Sequence variants of a nanobody designed against the tRNA pseudouridine(65) synthase TruC

Target, TruC from Bdellovibrionota: MLFRILHQSAEFVAVDKPYGVHVHPPEDVRFRISKNENGLAILRDQMGQYVYPVHRLDRSTSGVLLYALSSEAASKLAPLFSERTLEKTYYAIVRGDSKDSGRIDSPLGEEGKTAVGAVTSFEKVSSVELAWPNERFPTSRYSLLRINPETGRYHQIRRHLRRENHPIIGDTQHGDGLHNRLWRAEIGRPYLFLKCYSMGFTNPFDGKPLVIRSSWNSEWMRAFDRFGVCPRNGHRPFAR

Starting binder, a 112-residue nanobody: EVQLVESGGGLVQAGGSLRLSCVASGITRSSRLMAWYRQPPGNERDWVATIIYDYTHYADSVKGRFTVSRDNAKNTLYLQMNSLEPEDTATYYCWDFRNIIWGQGTLVTVSS

A model of the two together, with the target as the first chain:
Amino acid sequence: MLFRILHQSAEFVAVDKPYGVHVHPPEDVRFRISKNENGLAILRDQMGQYVYPVHRLDRSTSGVLLYALSSEAASKLAPLFSERTLEKTYYAIVRGDSKDSGRIDSPLGEEGKTAVGAVTSFEKVSSVELAWPNERFPTSRYSLLRINPETGRYHQIRRHLRRENHPIIGDTQHGDGLHNRLWRAEIGRPYLFLKCYSMGFTNPFDGKPLVIRSSWNSEWMRAFDRFGVCPRNGHRPFAR
Amino acid sequence: EVQLVESGGGLVQAGGSLRLSCVASGITRSSRLMAWYRQPPGNERDWVATIIYDYTHYADSVKGRFTVSRDNAKNTLYLQMNSLEPEDTATYYCWDFRNIIWGQGTLVTVSS
């Protein structure tokens, strides 16, 4: 397979990562993955050169992913993520009719470790009530959210939205199996409806502003039809 | 429509201070990431300062002399410029990463 290239320079490349591709192979050899699931191997072959990961997305999360084209470039890009000098904007489809906006300030942790601070902000772009019967109601409610995480903890957006009783559609670890099955029945195979849609930062190599945007696949477009919105380029990214 | 309007530029003697403002207008939510850039005469536009959430970052050439801040209630981004030097002479622009828009610029001239 080939990545779609969103941006390319002498120093780095931005790709549009699909669902089901790891940024790099698991370090634990017991969890081997195929070459078609190994983002580092895919891009190295596609570009004919060694490439360097500088940040991560979950295997299930789609969207903008950066790789450096040299170790020197990697050392200049990595601080964008560790020092919080870039903004990531995600979109998600969640179960339920959320409030218009929120800021989730709730620590996240791993087993046996102290939880660390984690902050996720969101805005509701649109909500719908669909005639999709479920176990309790004759209709089902969903929201399309724009999401800006201030921190980058493991599964942060997925865990924070679950805690707010708005699990992301297509999430098999933190989600709602019933609603995942409803979406599968109506529009086909439900991948995780969480996308890192854009990244904005000052390019450390030329000092100029850069905004890199992902694209919408057919599954997202079918979902937008159910919300009665369509994506647009520019400062108003959705219209009815 | 969304617009960014810079103001506060002018002629100032070396060692002086200016405060630039960038007012966002229109029905929109500003990016949490905003930045100031400047374009010296005959040169390319270059980065000055960035604010994201509560964090600020500065180019080495202005660190300690310039301070970026904002007032979300007024949708206004500020650049406080102290100890100005002739090398700071430029047109100053604000940039909104969410709306992908430049302001029109405000000229700062620092005389020796």

The site comprised target strand segments around Glu87, Glu123, Asn148, Gly200 to Thr202 and Gly207 to Val211, together with loop residues Arg84 to Leu86 and Glu150. The binder's CDR1 and CDR2 loops lay mainly around target Glu87, while CDR3 and several framework residues surrounded target Pro209. All structures and effects on binding were computed, and none was tested experimentally. Residues were numbered sequentially along each chain, without an antibody numbering scheme. Every mutation was in the binder, and each variant was built on and compared with the best design so far, termed the template.

(1) Ile100Gly removed a CDR3 side chain that had rested against target Val211. Where this mutation was made, predicted affinity fell steeply, and the binder could no longer be placed reliably on the target. Glycine offers almost no hydrophobic surface and loosens the backbone, and either effect could have been responsible. The starting design remained the template.

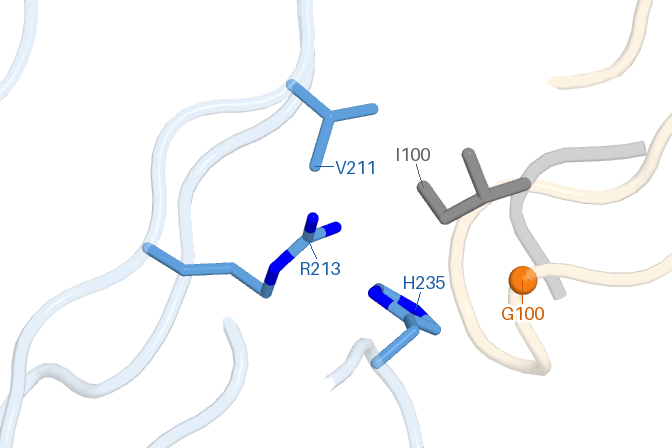
Ile100Gly is shown with target Val211, Arg213 and His235, with the old side chain in gray, the new residue in orange and the target residues in blue. Only one of the repeated predictions is pictured each time, with dashes for its possible hydrogen bonds; the description keeps to bonds found in a majority of the models.

(2) A different change, Ile100Arg, was made to the residue touching target Val211. The predicted outcome for binding was essentially no change. Arg100 still lay against Val211, although its charge came close to that of target Arg213. Its aliphatic stem probably stood in for isoleucine, supplying the surface that glycine had lacked. The template kept Ile100.

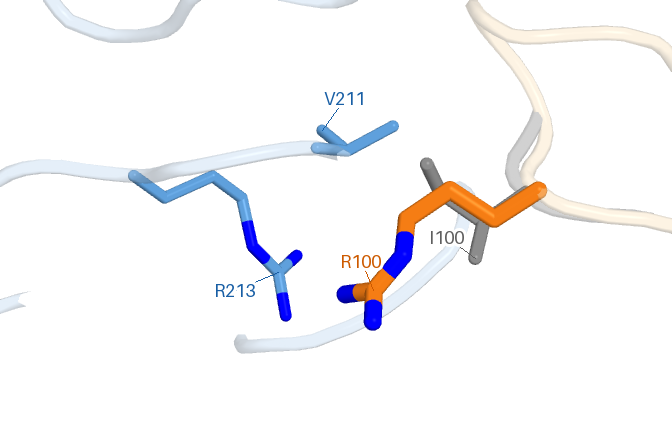
Ile100Arg is shown with target Val211 and Arg213.

(3) Leu33Gly and His57Phe were combined. In CDR1, Leu33 had contacted target Leu86, Glu87 and Gly200, and in CDR2, His57 had contacted target Thr85. The affinity estimate showed a large decline from the template, and no dependable binding geometry emerged. Glycine may have left a gap in the interface, and phenylalanine lacks the ring nitrogens through which histidine forms hydrogen bonds. The two effects could not be separated, and neither mutation was kept.

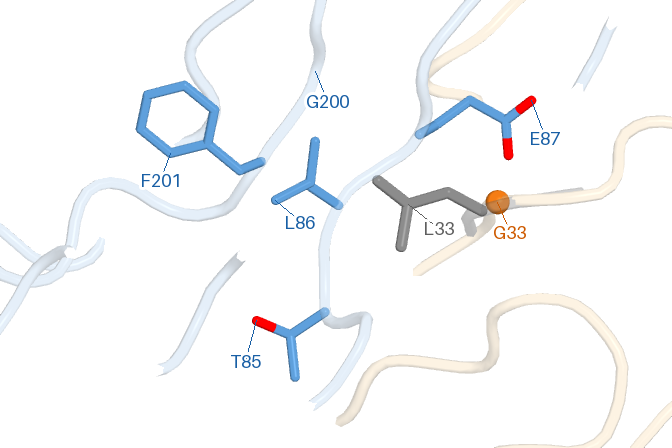
Leu33Gly is shown with target Thr85, Leu86, Glu87, Gly200 and Phe201.

(4) Arg32Lys altered a CDR1 residue lying against target Asn148, and Tyr55Glu replaced a CDR2 residue that both leaned on target Arg84 and hydrogen-bonded to it. With this pair, predicted affinity dropped sharply, leaving the bound arrangement uncertain. Glutamate could in principle pair with Arg84, but it may have been a poor substitute for the broad tyrosine ring. The lysine could also have contributed, and both mutations were set aside.

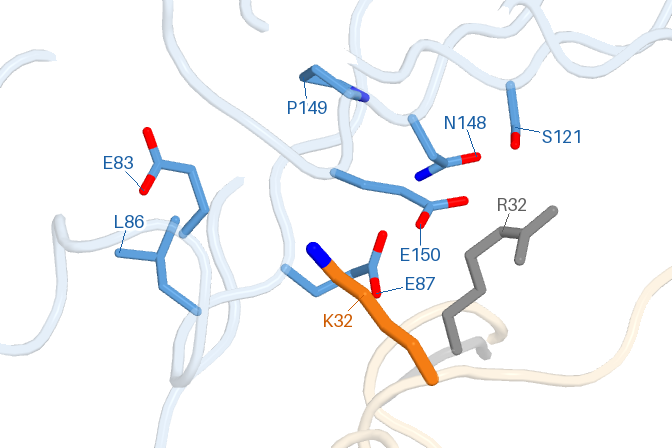
Arg32Lys is shown with target Glu83, Leu86, Glu87, Ser121, Asn148, Pro149 and Glu150.

(5) Two changes were made in CDR1, Ser31Glu and Arg32Leu. The serine had hydrogen-bonded to target Glu87, and the arginine had touched target Asn148. The computed outcome for binding was a large decline, with no well-defined complex. A carboxylate in place of the serine hydroxyl would probably repel Glu87, although the leucine could not be excluded as a cause. The template was unchanged.

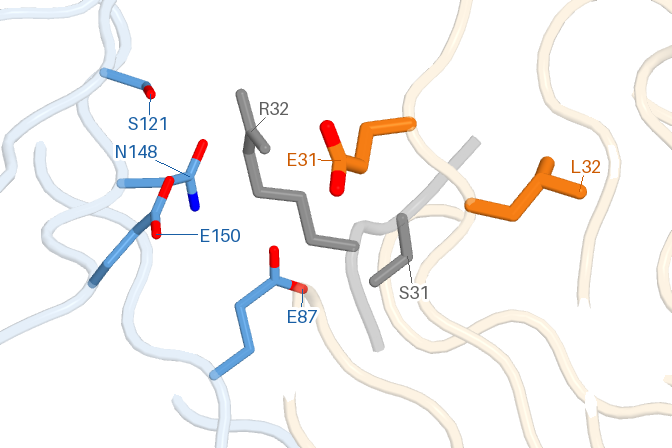
Ser31Glu and Arg32Leu are shown superimposed on the template's pose, with target Glu87, Ser121, Asn148 and Glu150.

(6) Leu33Gln put a polar side chain of similar size where leucine had contacted target Leu86, Glu87 and Gly200. Where this mutation was made, predicted affinity climbed. Gln33 still rested on Leu86 and Glu87 and added hydrogen bonds to the backbones of Glu87 and Gly200. Elsewhere, binder Tyr53 gained a hydrogen bond to target Glu87, and binder Asn99 gained one to target Arg236. The amide probably suited this spot because it filled the space while satisfying backbone groups that leucine could only cover. This variant became the template.

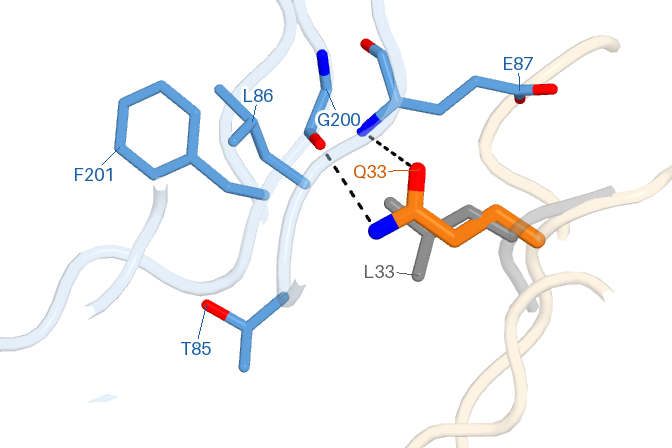
Leu33Gln is shown with target Thr85, Leu86, Glu87, Gly200 and Phe201.

(7) Thr28Tyr was paired with Phe97Gln. Thr28 in CDR1 had made no persistent target contact, whereas Phe97 in CDR3 had covered target Gly200, Phe201 and Pro209. Estimated affinity was far below that of the template, and the binder's position could not be assigned with confidence. Loss of the aromatic ring from this largely nonpolar patch seemed the likelier cause, but neither mutation was examined alone. Both were discarded.

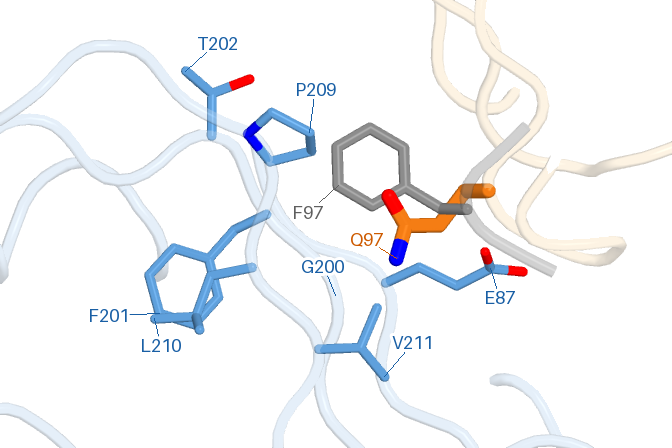
Phe97Gln is shown with target Glu87, Gly200, Phe201, Thr202, Pro209, Leu210 and Val211.

(8) A single change, His57Tyr, was made to the CDR2 residue resting on target Thr85. The predicted outcome for binding was a severe decline, without a reliable bound structure. The larger ring may not have fitted beside this target loop, or may have lacked a suitably placed polar group. The result suggested that His57Phe could have contributed to the loss in variant 3. His57 was retained.

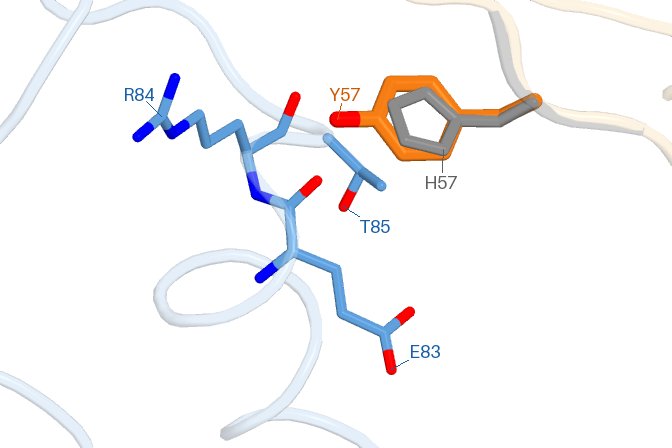
His57Tyr is shown superimposed on the template's pose, with target Glu83, Arg84 and Thr85.

(9) Tyr53Asn shortened a CDR2 side chain that had lain against target Glu87 and Glu150 and hydrogen-bonded to the former. With this mutation, modelled affinity fell markedly, and no trustworthy placement was obtained. Asparagine can also donate hydrogen bonds, but it probably lacked the reach and flat surface needed to span both glutamates. The template kept Tyr53.

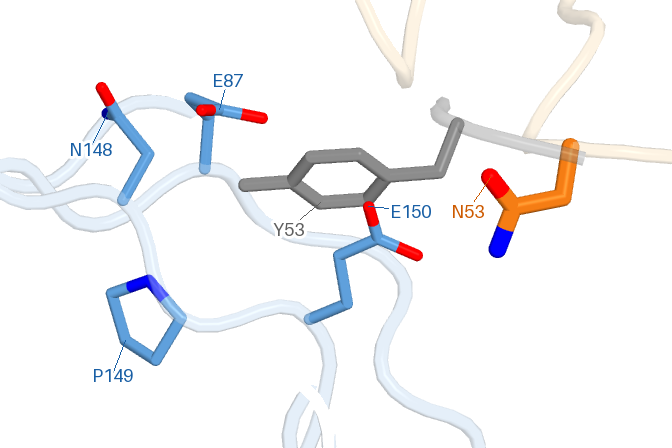
Tyr53Asn is shown with target Glu87, Asn148, Pro149 and Glu150.

(10) Arg98Ala truncated a CDR3 residue that, in the template, touched target Arg236 and lay near the charges of both Arg236 and target Arg146. The affinity estimate improved on that of the template. Ala98 only grazed target His235, and binder Thr28 came to rest on Arg236. Binder Arg29 lost its contact and salt bridge with target Glu123, and binder Gln33 lost its hydrogen bond to the target Glu87 backbone. Relief of repulsion between positive charges plausibly outweighed these losses. Arg98Ala was carried forward.

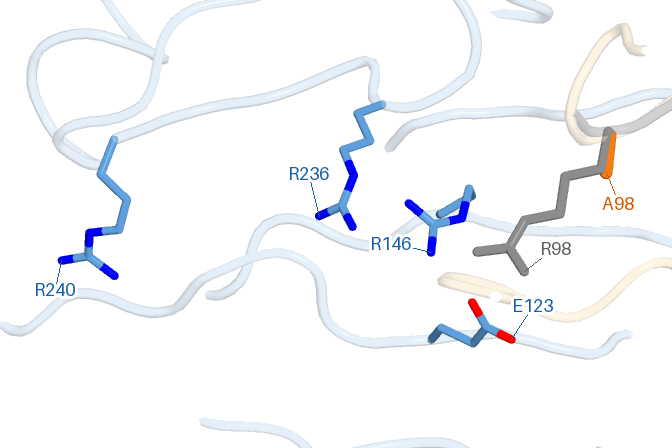
Arg98Ala is shown with target Glu123, Arg146, Arg236 and Arg240.

(11) Ser30Phe was introduced at a CDR1 position in marginal contact with target Glu123. The computed outcome for binding was a decline. Phe30 found no stable partner on the target, and binder Thr28 left target Arg236. Binder Arg29 nevertheless regained its salt bridge with Glu123, and binder Gln33 gained contact with target Leu86 and a hydrogen bond to the target Thr85 backbone. These contacts did not explain the decline, although a bulky, unpartnered ring may have disturbed the loop. Ser30 was retained.

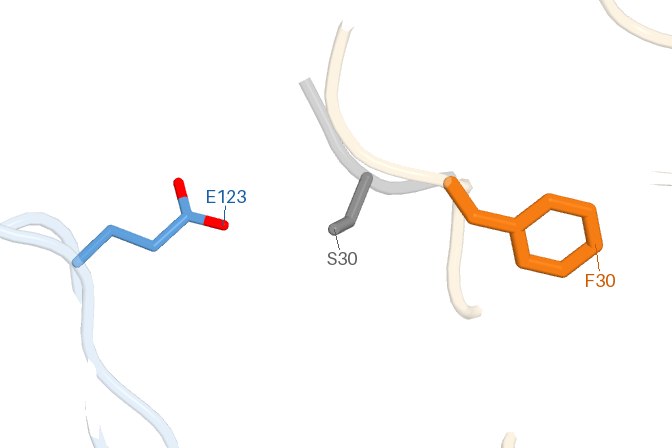
Ser30Phe is shown with target Glu123.

(12) Thr28Ile replaced the CDR1 threonine that rested on target Arg236. Where this mutation was made, predicted affinity was roughly preserved. Ile28 made no lasting target contact, while the backbone of binder Ala98 gained a hydrogen bond to target His235. One peripheral contact may simply have been traded for another. The template kept Thr28.

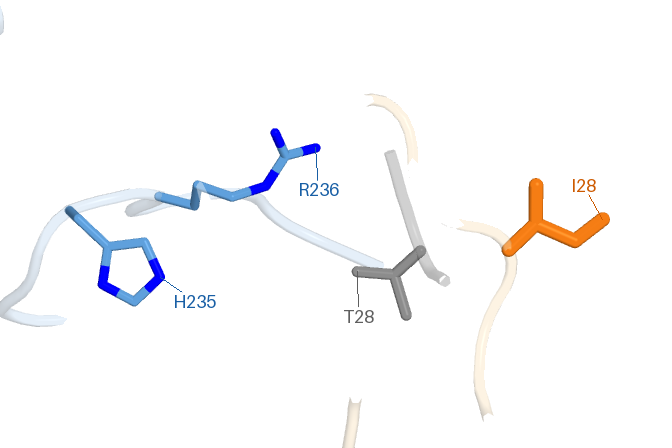
Thr28Ile is shown with target His235 and Arg236.

(13) Ser30Phe was combined with the reversion Ala98Arg. The serine and alanine had only brushed target Glu123 and His235, respectively. Estimated affinity declined from that of the template. Phe30 again lacked a steady partner, and Arg98 again approached the positive charge of target Arg146, while binder Arg29 no longer did. Binder Thr28 and Trp47 lost their packing against target Arg236 and Gly207, respectively, and binder His57 gained a hydrogen bond to the target Arg84 backbone. Variants 10 and 11 suggested that both mutations were unfavorable, and neither was kept.

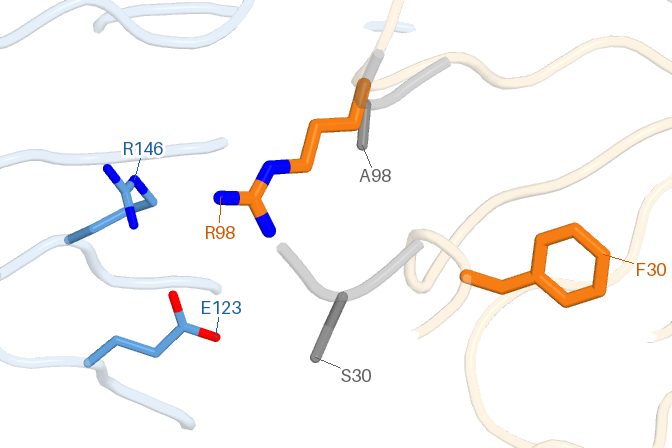
Ser30Phe and Ala98Arg are shown with target Glu123 and Arg146.

(14) Two changes were made to the binder, Met34Arg in CDR1 and Asp54Gly in CDR2, at positions with no consistent target contact. The predicted outcome for binding was an improvement. Neither new residue engaged the target steadily, and binder Tyr53 lost its hydrogen bond to target Glu87, so the contacts offered no explanation. A change in loop shape or a more positive charge near the target's glutamates was conceivable, but the gain could not be assigned to either mutation. Both entered the template.

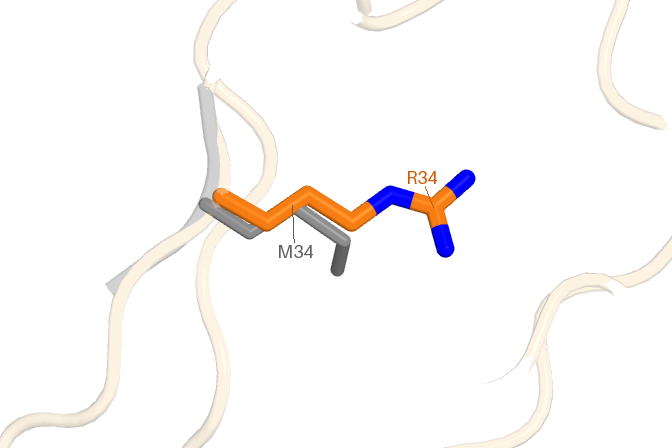
Met34Arg is shown with no target residue near enough to be drawn.

(15) Arg32Tyr replaced the CDR1 arginine that touched and hydrogen-bonded to target Asn148. With this mutation, predicted affinity rose. Tyr32 gave up the hydrogen bond but lay against both Asn148 and target Ser121. A rigid, flat ring probably covered this polar strand surface better than a flexible chain did. Lysine and leucine had appeared here only alongside other mutations, so their own effects remained unknown. Arg32Tyr was carried forward.

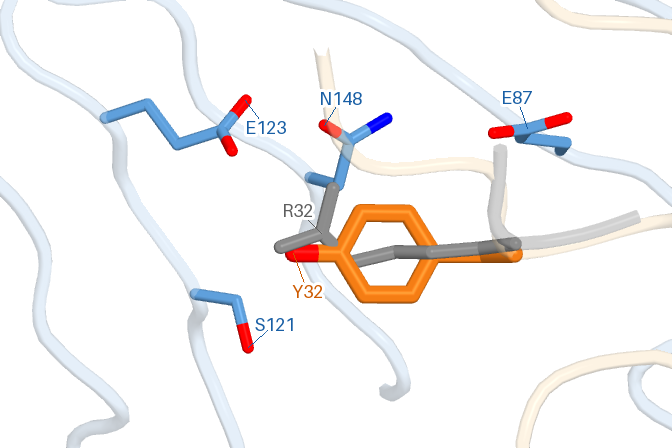
Arg32Tyr is shown with target Glu87, Ser121, Glu123 and Asn148.

(16) Asn99Met altered a CDR3 residue lying against target His235. The affinity estimate showed no appreciable departure from the template. Met99 made the same contact, which suggested that this position accepted either a polar or a nonpolar side chain. Asn99 was retained.

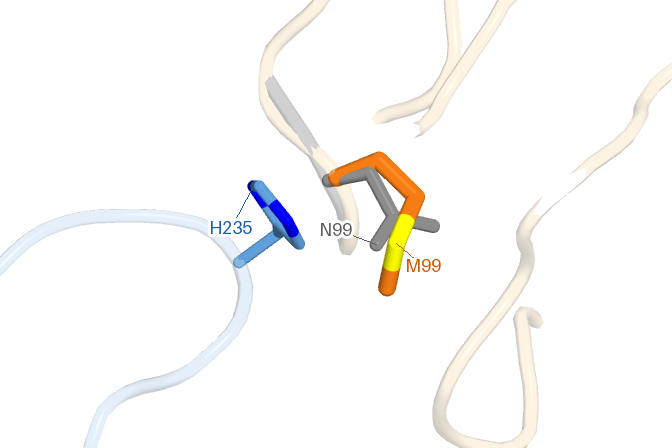
Asn99Met is shown with target His235.

The best design was variant 15, which carried Arg32Tyr, Leu33Gln, Met34Arg, Asp54Gly and Arg98Ala. It was predicted to bind far better than the starting design, and its interface was modelled with confidence.

Sequence of the best design: EVQLVESGGGLVQAGGSLRLSCVASGITRSSYQRAWYRQPPGNERDWVATIIYGYTHYADSVKGRFTVSRDNAKNTLYLQMNSLEPEDTATYYCWDFANIIWGQGTLVTVSS

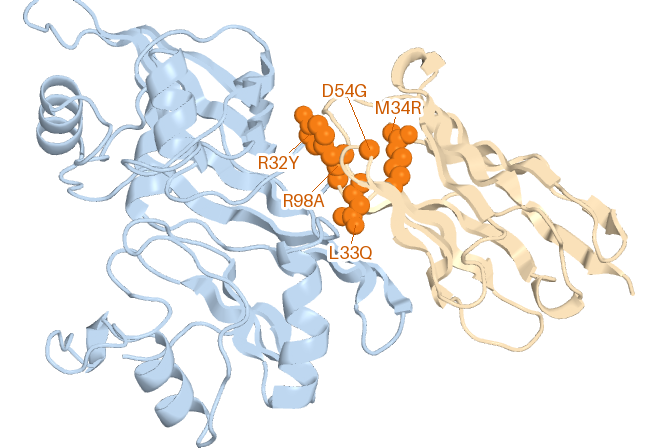
The whole final complex is shown with the target in pale blue, the binder in pale orange and the side chains that differ from the starting design as orange spheres.

Overall, the predictions favored a binder that covered the target strands around Pro209 and Val211 with aromatic and aliphatic surface. Binder Tyr37, Trp95, Phe97 and Trp102 gathered on Pro209, and position 100 needed a side chain able to rest on Val211, as isoleucine and arginine both did. Framework residues that were never varied added to this contact: Tyr37 and Trp47 met target Thr202, Trp47 paired with the backbone of target Gly207, and Glu44 and Arg45 engaged target Lys208.

On the more polar part of the site, the predictions favored glutamine at binder position 33 to hydrogen-bond with the target Gly200 backbone, and tyrosine at position 32 over target Ser121 and Asn148. They also favored keeping binder Tyr53 against target Glu150 and binder His57 against target Thr85, with a small, uncharged residue at position 98. Support for keeping binder Ser31, Tyr55 and Phe97, and for adding Arg34 with Gly54, came only from paired mutations. Binder positions 28 and 99 tolerated isoleucine and methionine, respectively.

The substitutions predicted to be worth avoiding were glycine at position 100, asparagine at 53, tyrosine at 57, phenylalanine at 30, and arginine at 98, where a positive charge faced the target's own arginines.